# Fitting a nanobody to the small subunit of nitrite reductase

A binding site made mostly of β-strands poses a mixed chemical problem. Its nonpolar side chains offer surface to bury, but the backbone groups and charges among them give up water at a cost unless they find new partners. The target here, the small subunit of nitrite reductase [NAD(P)H] from Bacillota, presents such a site.

The target sequence is: MLTKIQVARLDEIDRLGARTVTIGDREVAIFRLSDGTVRALENRCPHKAGRLSEGMVCGAAVHCPLHDWKIDLNSGQVREPDHGQVTVYETEIDEKDGAIYISL

The starting nanobody is: QVQLVESGGGLVQAGGSLRLSCGASGTTLVIDVMGWYRQASGKQRELVASIAFFGRTEYADSVKGRFTISRDNAKNTVYLQMNSLKPEDTAVYYCKASVVRLGGNEDYWGQGTQVTVSS

This is the structural model for those sequences.
């Protein structure tokens, strides 16, 4: 059963930027794309656990800071020629106040 | 602003029971870890029990099997059921809550409630 929780507001995350939250032992990276939408992923690259929040956001992907693996922010899949998967969390934005919710 | 309000302390005979409650208010953000610490006169504050948002619990060895922590996430309230109380449990009990924030959690403390266990 997934639980929807408020973690931030839109104005707290720059476009093409990332912020993190930690809930229990889960660290989640929250990315804001150039179109203003958000994506939430496990903050751990499959390759040697690089922190994705420290990577470069390009389009709908983030480049892992350790070895430049490209992770798709919609699916969590590592793009070819590399391979792997990162957990993606559902997100919602309350349009009235900009609150960002994630489902864990 | 976040406020923690403890209740349920008091004087009880050895072997008795008490139930502590702590309600958190003043935030719409999730509270990850809630818990109870205690400080006996002349000693350092120590963890008694904690419970995470998803239910993982931790207990001090001295209270295992006698104390039970639980929480109601809808009410942002944590409870400590204290059974088989001993004089050594006498202390001020403090509620602690860790509110989730971007970049790191922020801890808040209650004012404390006295628990006195007489022999």

All structures and outcomes below come from computation, and none has been checked at the bench. Residues are numbered sequentially along each chain, without an antibody numbering scheme. Every swap lies in one of the nanobody's binding loops (CDR1, CDR2 or CDR3), and each variant is compared with the parent sequence, meaning the best design so far.

## Position 32 and the middle of CDR3

What happens when Asp32→Asn is paired with Leu102→Ile? The binder's Asp32 rests against target Ile23 and hydrogen-bonds to the backbone of Gly24, while its Leu102 contacts target Ala8, Glu12, Arg19 and Val21. The pair is predicted to be harmful and is dropped. The variant cannot be placed reliably on the target, and neither swap can be singled out.

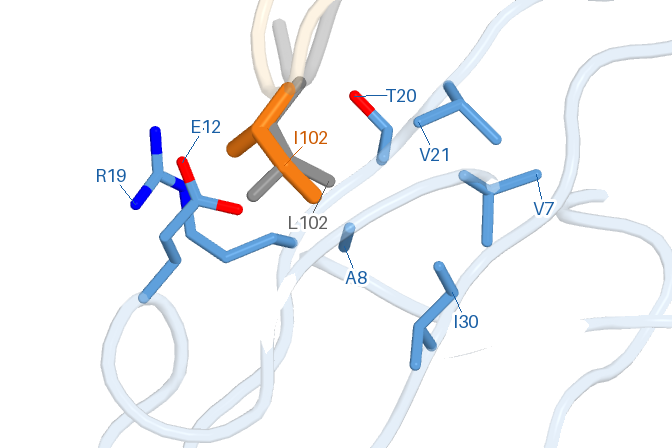
Leu102→Ile is shown near target Ala8, Glu12, Arg19 and Val21, with the old side chain gray, the new one orange and target residues blue. These views use one predicted model apiece and draw its polar contacts as dashes; the text goes by what most predictions agree on, which may be fewer bonds.

How does CDR3 respond to Arg101→Asp with Leu102→Lys? Arg101 only grazes target Thr20 and Val21, while Leu102 covers the patch around target Ala8 and Arg19. Predicted affinity decreases, and no clear binding arrangement emerges. Reversing one charge and adding another at a packing position could each be costly.

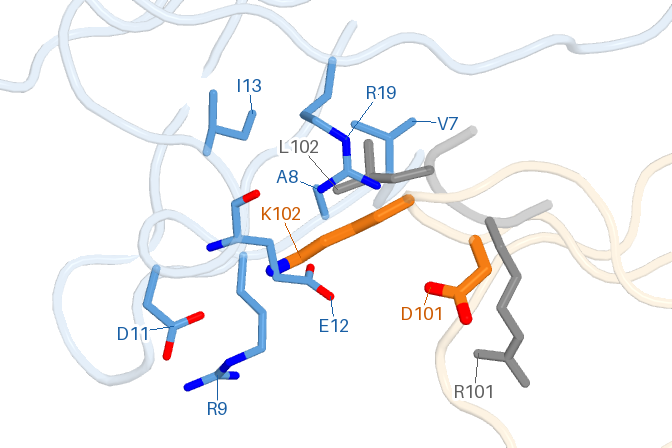
Arg101→Asp and Leu102→Lys are overlaid on the parent's pose near target Arg9, Glu12 and Arg19.

What does Asp32→Gln do alone, at the contact with target Ile23 and Gly24? It comes out behind in the prediction, with no dependable pose. Glutamine is longer than aspartate and uncharged, so either reach or charge may matter here.

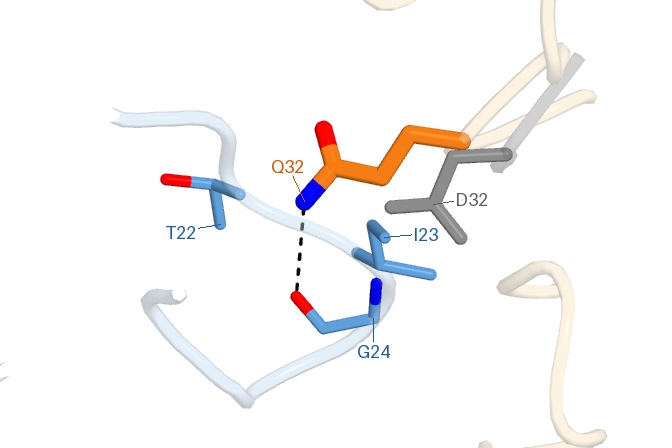
Asp32→Gln is shown beside target Thr22, Ile23 and Gly24.

What follows from Arg101→Ala, given the arginine's light contact with target Thr20 and Val21? The swap is predicted to impair binding, so the starting design remains the parent sequence. The variant's placement is uncertain, and such faint original contacts do not explain the loss.

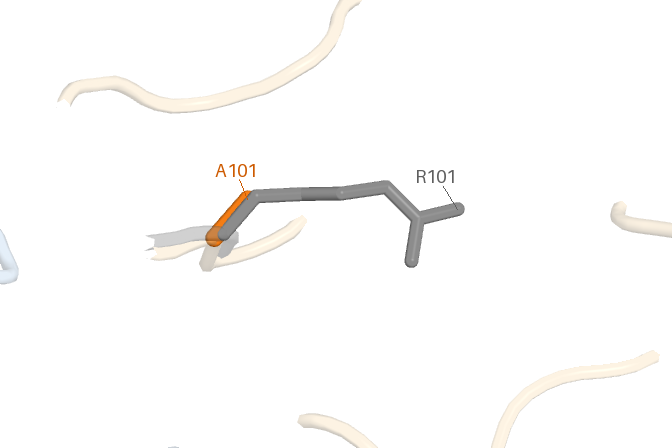
Arg101→Ala is shown with no target residue near enough to draw.

## CDR1 and CDR2 along the target's strands

What does Leu29→Tyr bring to CDR1, where leucine lies against target Gln6 and Val7? It is predicted to improve binding, and Tyr29 joins the parent sequence. Tyrosine keeps those contacts and also reaches target Ala8. Elsewhere, binder Arg101 gains a salt bridge to target Glu12, while binder Phe53 loses touch with target Ile5. The broad ring probably covers more of the strand and may shift how the loops sit.

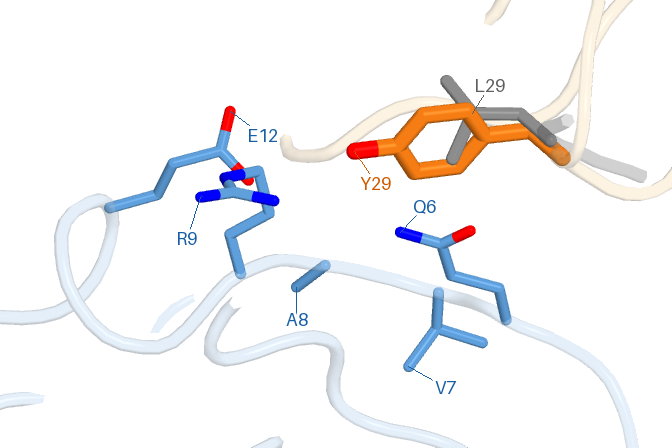
Leu29→Tyr is shown with target Gln6, Val7 and Ala8.

How does Phe54→Glu fare in CDR2, where the ring touches target Ile23, Arg26 and Leu104? It is predicted to be tolerated, with no real gain, and Phe54 stays. The glutamate makes no lasting contact, even with the oppositely charged target Arg26. This suggests that the ring's packing contributes little, however substantial it looks.

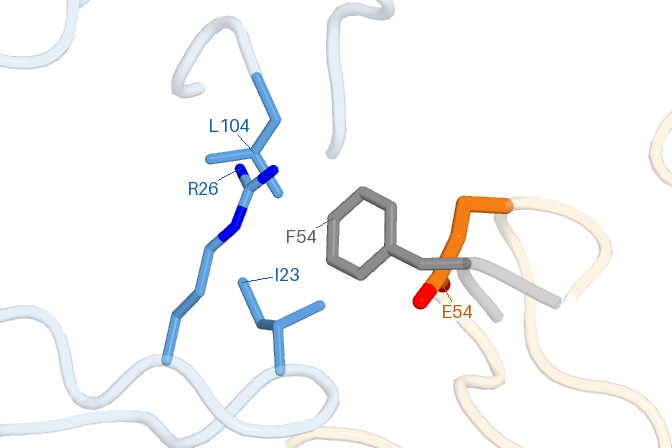
Phe54→Glu is shown near target Ile23, Arg26 and Leu104.

What if Tyr29→Ile comes with Phe53→Met? The tyrosine spans target Gln6 to Ala8, and the phenylalanine now leans on target Thr3. This variant comes out far behind in the prediction and has no trustworthy pose. Losing flat aromatic surface may be responsible, though the cost cannot be divided between the swaps.

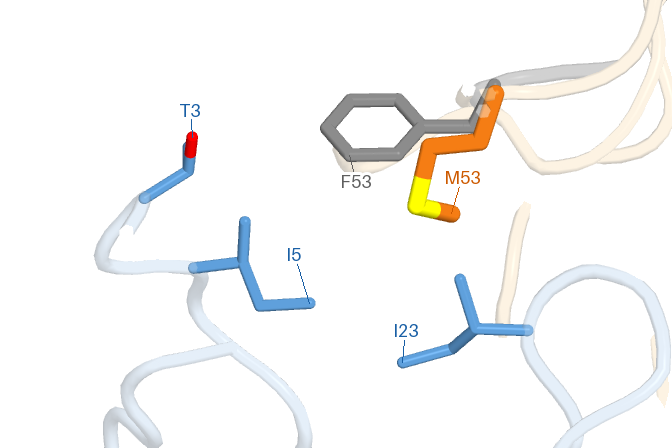
Phe53→Met is overlaid on the parent's pose near target Thr3, Ile5 and Ile23.

What comes of Tyr29→Lys with Val30→Met, at neighbors that cover target Gln6 to Ala8 and target Ile5, respectively? Predicted affinity decreases sharply, and the binding geometry is left unresolved. Long, flexible chains plausibly fit this strand less well than a ring and a compact branched residue.

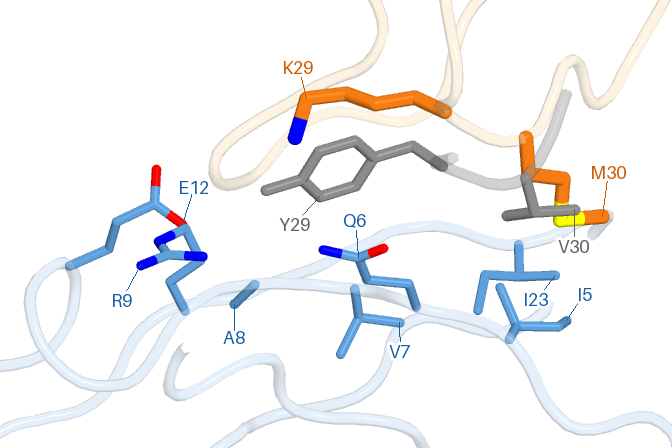
Tyr29→Lys and Val30→Met are shown along target Ile5, Gln6, Val7 and Ala8.

How do Tyr29→Arg and Asp32→Gln act together, changing both the ring over target Gln6 to Ala8 and the hydrogen-bond partner of target Gly24? They are predicted to be severely damaging, and no credible complex results. Gln32 is already unfavorable in the starting background, and removing the tyrosine probably adds to the cost.

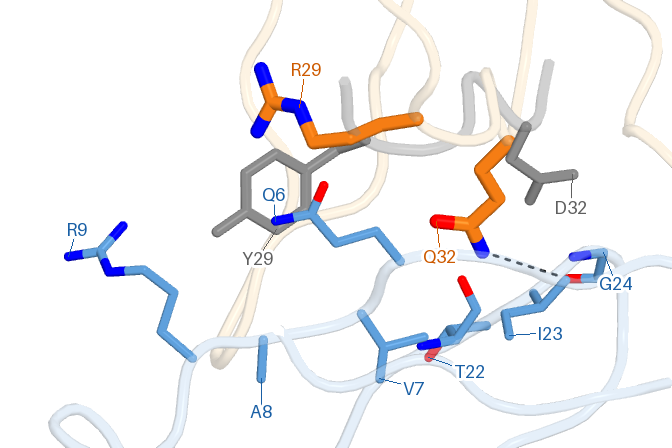
Tyr29→Arg and Asp32→Gln are shown with target Gln6 to Arg9 and Thr22 to Gly24.

## The surface around target Val7, Val21 and Ile23

What is the effect of Val100→Tyr in CDR3, where valine sits against target Val21 and Ile23? The swap is predicted to be very harmful. With no reliable structure to inspect, crowding is only an inference, but a space that suits valine may well be too small for a ring.

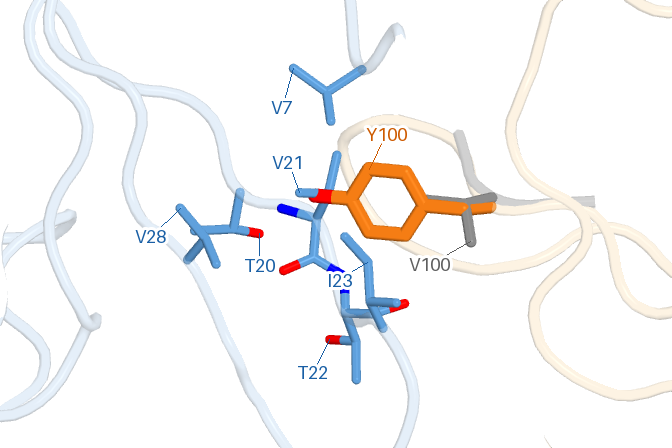
Val100→Tyr is overlaid on the parent's pose near target Val7, Val21 and Ile23.

Where does combining Tyr29→Arg with Phe53→Met lead, replacing the rings on target Gln6 to Ala8 and on target Thr3? The variant comes out behind in the prediction. Met53 reaches target Ile5, but Arg29 finds no stable partner. The binder also loses the links from its Thr28 to target Gln6, its Val100 to target Val21 and its Arg101 to target Glu12. Such scattered losses suggest a shift in how the whole nanobody sits.

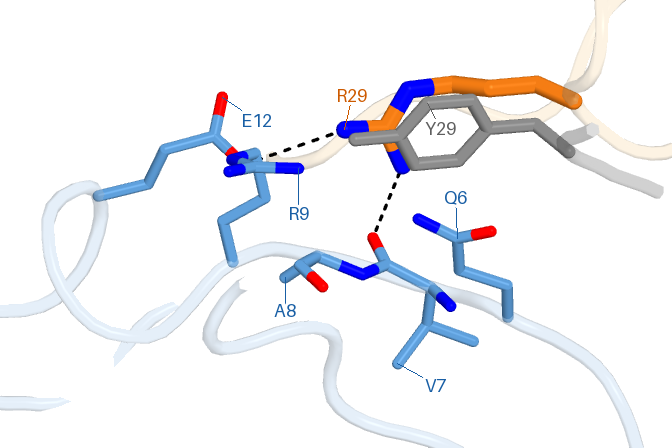
Tyr29→Arg is shown near target Gln6, Val7, Ala8 and Arg9.

What about Tyr29→Thr with Asp32→Asn, at the contacts with target Gln6 to Ala8 and with target Ile23 and Gly24? The combination is predicted to impair binding. Asn32 preserves the aspartate's contacts, whereas Thr29 touches target Gln6 and Val7 but falls short of Ala8. Binder Val100 leaves target Ile23, and the salt bridge from binder Arg101 disappears. The contacts point toward the missing ring, although the effect of Asn32 is not isolated.

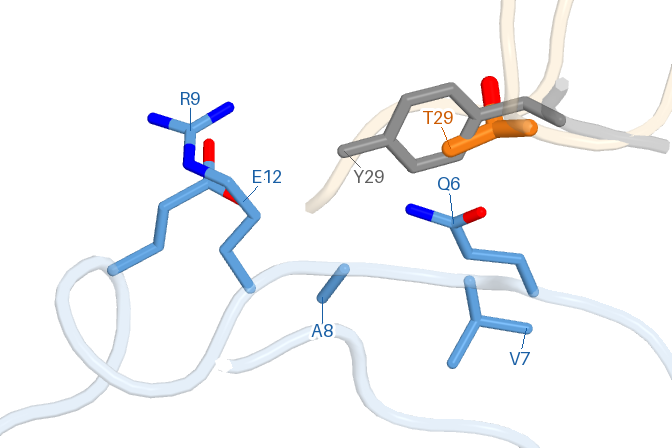
Tyr29→Thr is shown beside target Gln6, Val7 and Ala8.

## CDR3 beside target Arg19 and Thr20

How does the loop take Val100→Pro with Gly103→Leu? Val100 contacts target Val21 and Ile23, and Gly103 shares a backbone-to-backbone hydrogen bond with target Thr20. Predicted affinity decreases steeply, with no convincing placement of the nanobody. Proline restricts the backbone and replacing glycine removes flexibility, so either could distort the loop.

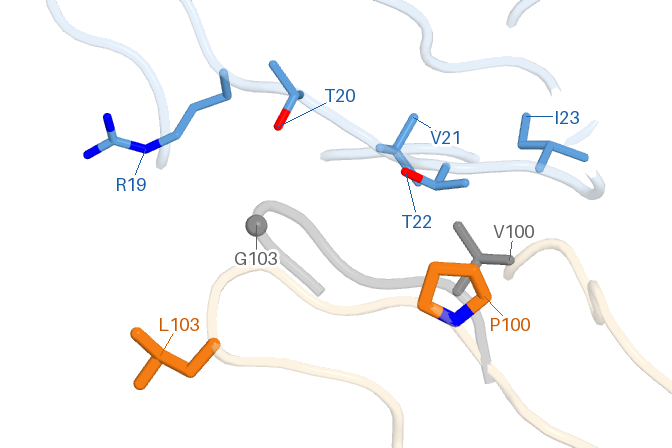
Val100→Pro and Gly103→Leu are shown along target Arg19 to Ile23.

What does Gly103→Glu do at that same backbone contact with target Thr20? It is predicted to be advantageous and is carried forward alongside Tyr29. Glu103 keeps the backbone bond, adds hydrogen bonds to the backbone and side chain of target Thr20, and lies against target Arg19 in a salt bridge. Binder Leu102 loses contact with target Val21. Glycine is evidently dispensable here, and the likely benefit is a side chain that meets complementary polar groups.

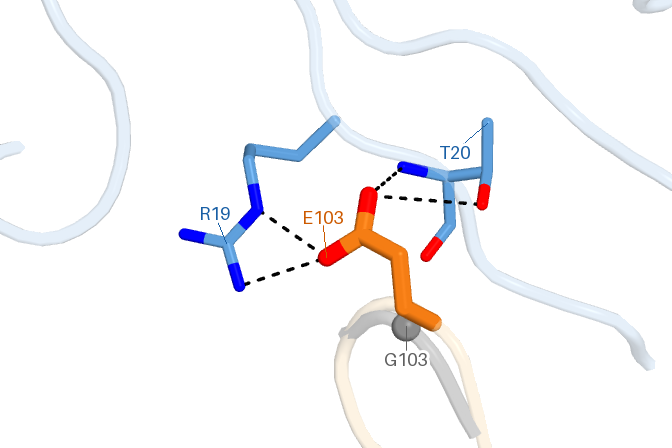
Gly103→Glu is shown with target Arg19 and Thr20.

## Positions 54 and 102

What changes with Phe54→Leu, at the ring's contact with target Ile23, Arg26 and Leu104? The swap is predicted to be harmless but no help, so the parent sequence stands. Leu54 merely brushes target Arg26, again suggesting that packing here matters little.

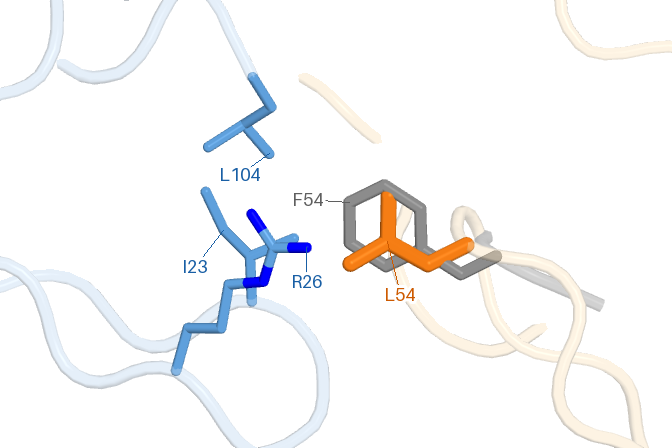
Phe54→Leu is shown near target Ile23, Arg26 and Leu104.

And what if that same Phe54→Leu is joined by Leu102→Val, where leucine touches target Ala8, Glu12 and Arg19? This variant comes out ahead in the prediction, and both swaps enter the parent sequence. Leu54 rests on target Arg26, while Val102 keeps target Glu12 and Arg19 and trades Ala8 for Val21. Binder Val30 gains a backbone-to-backbone hydrogen bond with target Gln6, although binder Phe53 leaves target Thr3 and binder Glu103 loses its salt bridge. Since Leu54 alone is neutral, the valine probably drives the gain, perhaps by letting the loops settle closer.

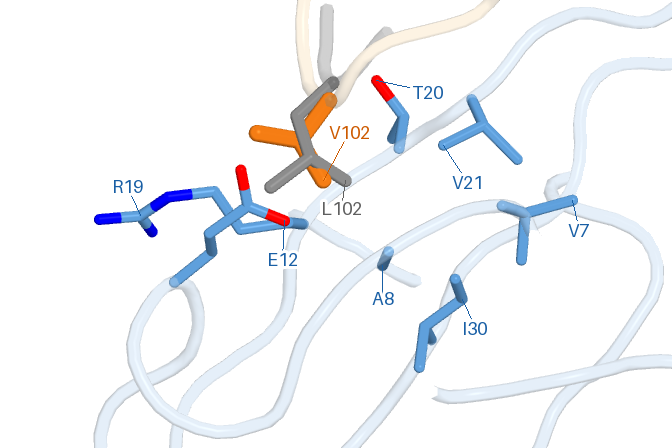
Leu102→Val is shown among target Ala8, Glu12, Arg19 and Val21.

How does Leu54→Arg behave where leucine meets target Arg26? It is predicted to be damaging, and Leu54 is retained. The new arginine brings its positive charge close to that of target Arg26. Repulsion probably outweighs the packing gained by binder Val100 on target Val7 and binder Val102 on target Ala8.

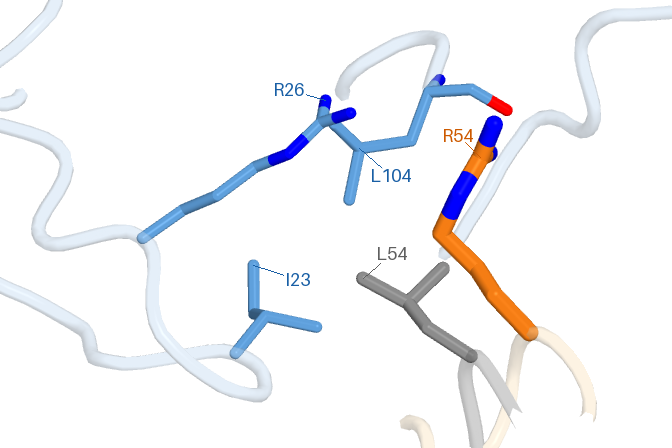
Leu54→Arg is shown with target Ile23, Arg26 and Leu104.

## CDR1 at target Gln6

What results from Thr28→Ala, where threonine hydrogen-bonds to target Gln6? Predicted affinity decreases, so Thr28 stays. Alanine has no hydroxyl and only skims the glutamine, making the lost hydrogen bond the likely cause.

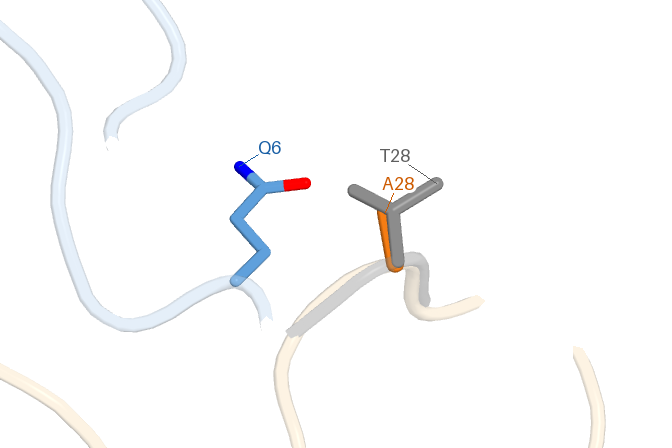
Thr28→Ala is shown beside target Gln6.

## The interface as a whole

The best design overall carries Leu29→Tyr, Phe54→Leu, Leu102→Val and Gly103→Glu. It comes out far ahead of the starting nanobody in the prediction, with a confidently modelled interface.

Its sequence is: QVQLVESGGGLVQAGGSLRLSCGASGTTYVIDVMGWYRQASGKQRELVASIAFLGRTEYADSVKGRFTISRDNAKNTVYLQMNSLKPEDTAVYYCKASVVRVEGNEDYWGQGTQVTVSS

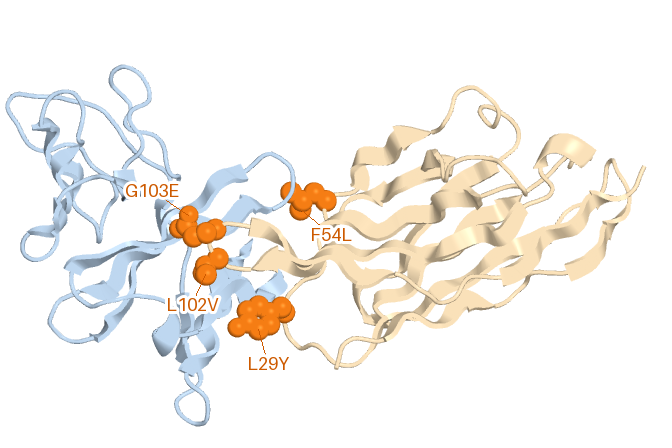
The final complex is shown with the target pale blue, the binder pale orange and the side chains that differ from the start as orange spheres.

The predictions favor an interface carried by CDR1 and CDR3. In CDR1, they favor a hydrogen-bonding threonine at 28, a tyrosine at 29 spread over target Gln6 to Ala8, and a short polar residue, preferably aspartate, at 32. The binder's Val30 and Phe53 cover target Ile5, though neither is tested alone.

In CDR3, they favor compact valines at 100 and 102 against target Val21, and a glutamate at 103 that hydrogen-bonds to target Thr20. Arginine at 101 appears worth keeping, since it pairs with target Glu12 despite lying near target Arg9.

Position 54 is more permissive, accepting phenylalanine, leucine or glutamate. The changes to avoid, by these predictions, are a positive charge at 54 facing target Arg26, a bulky ring at 100, glutamine at 32, trimming 28 or 101 to alanine, and combinations that give up the tyrosine at 29.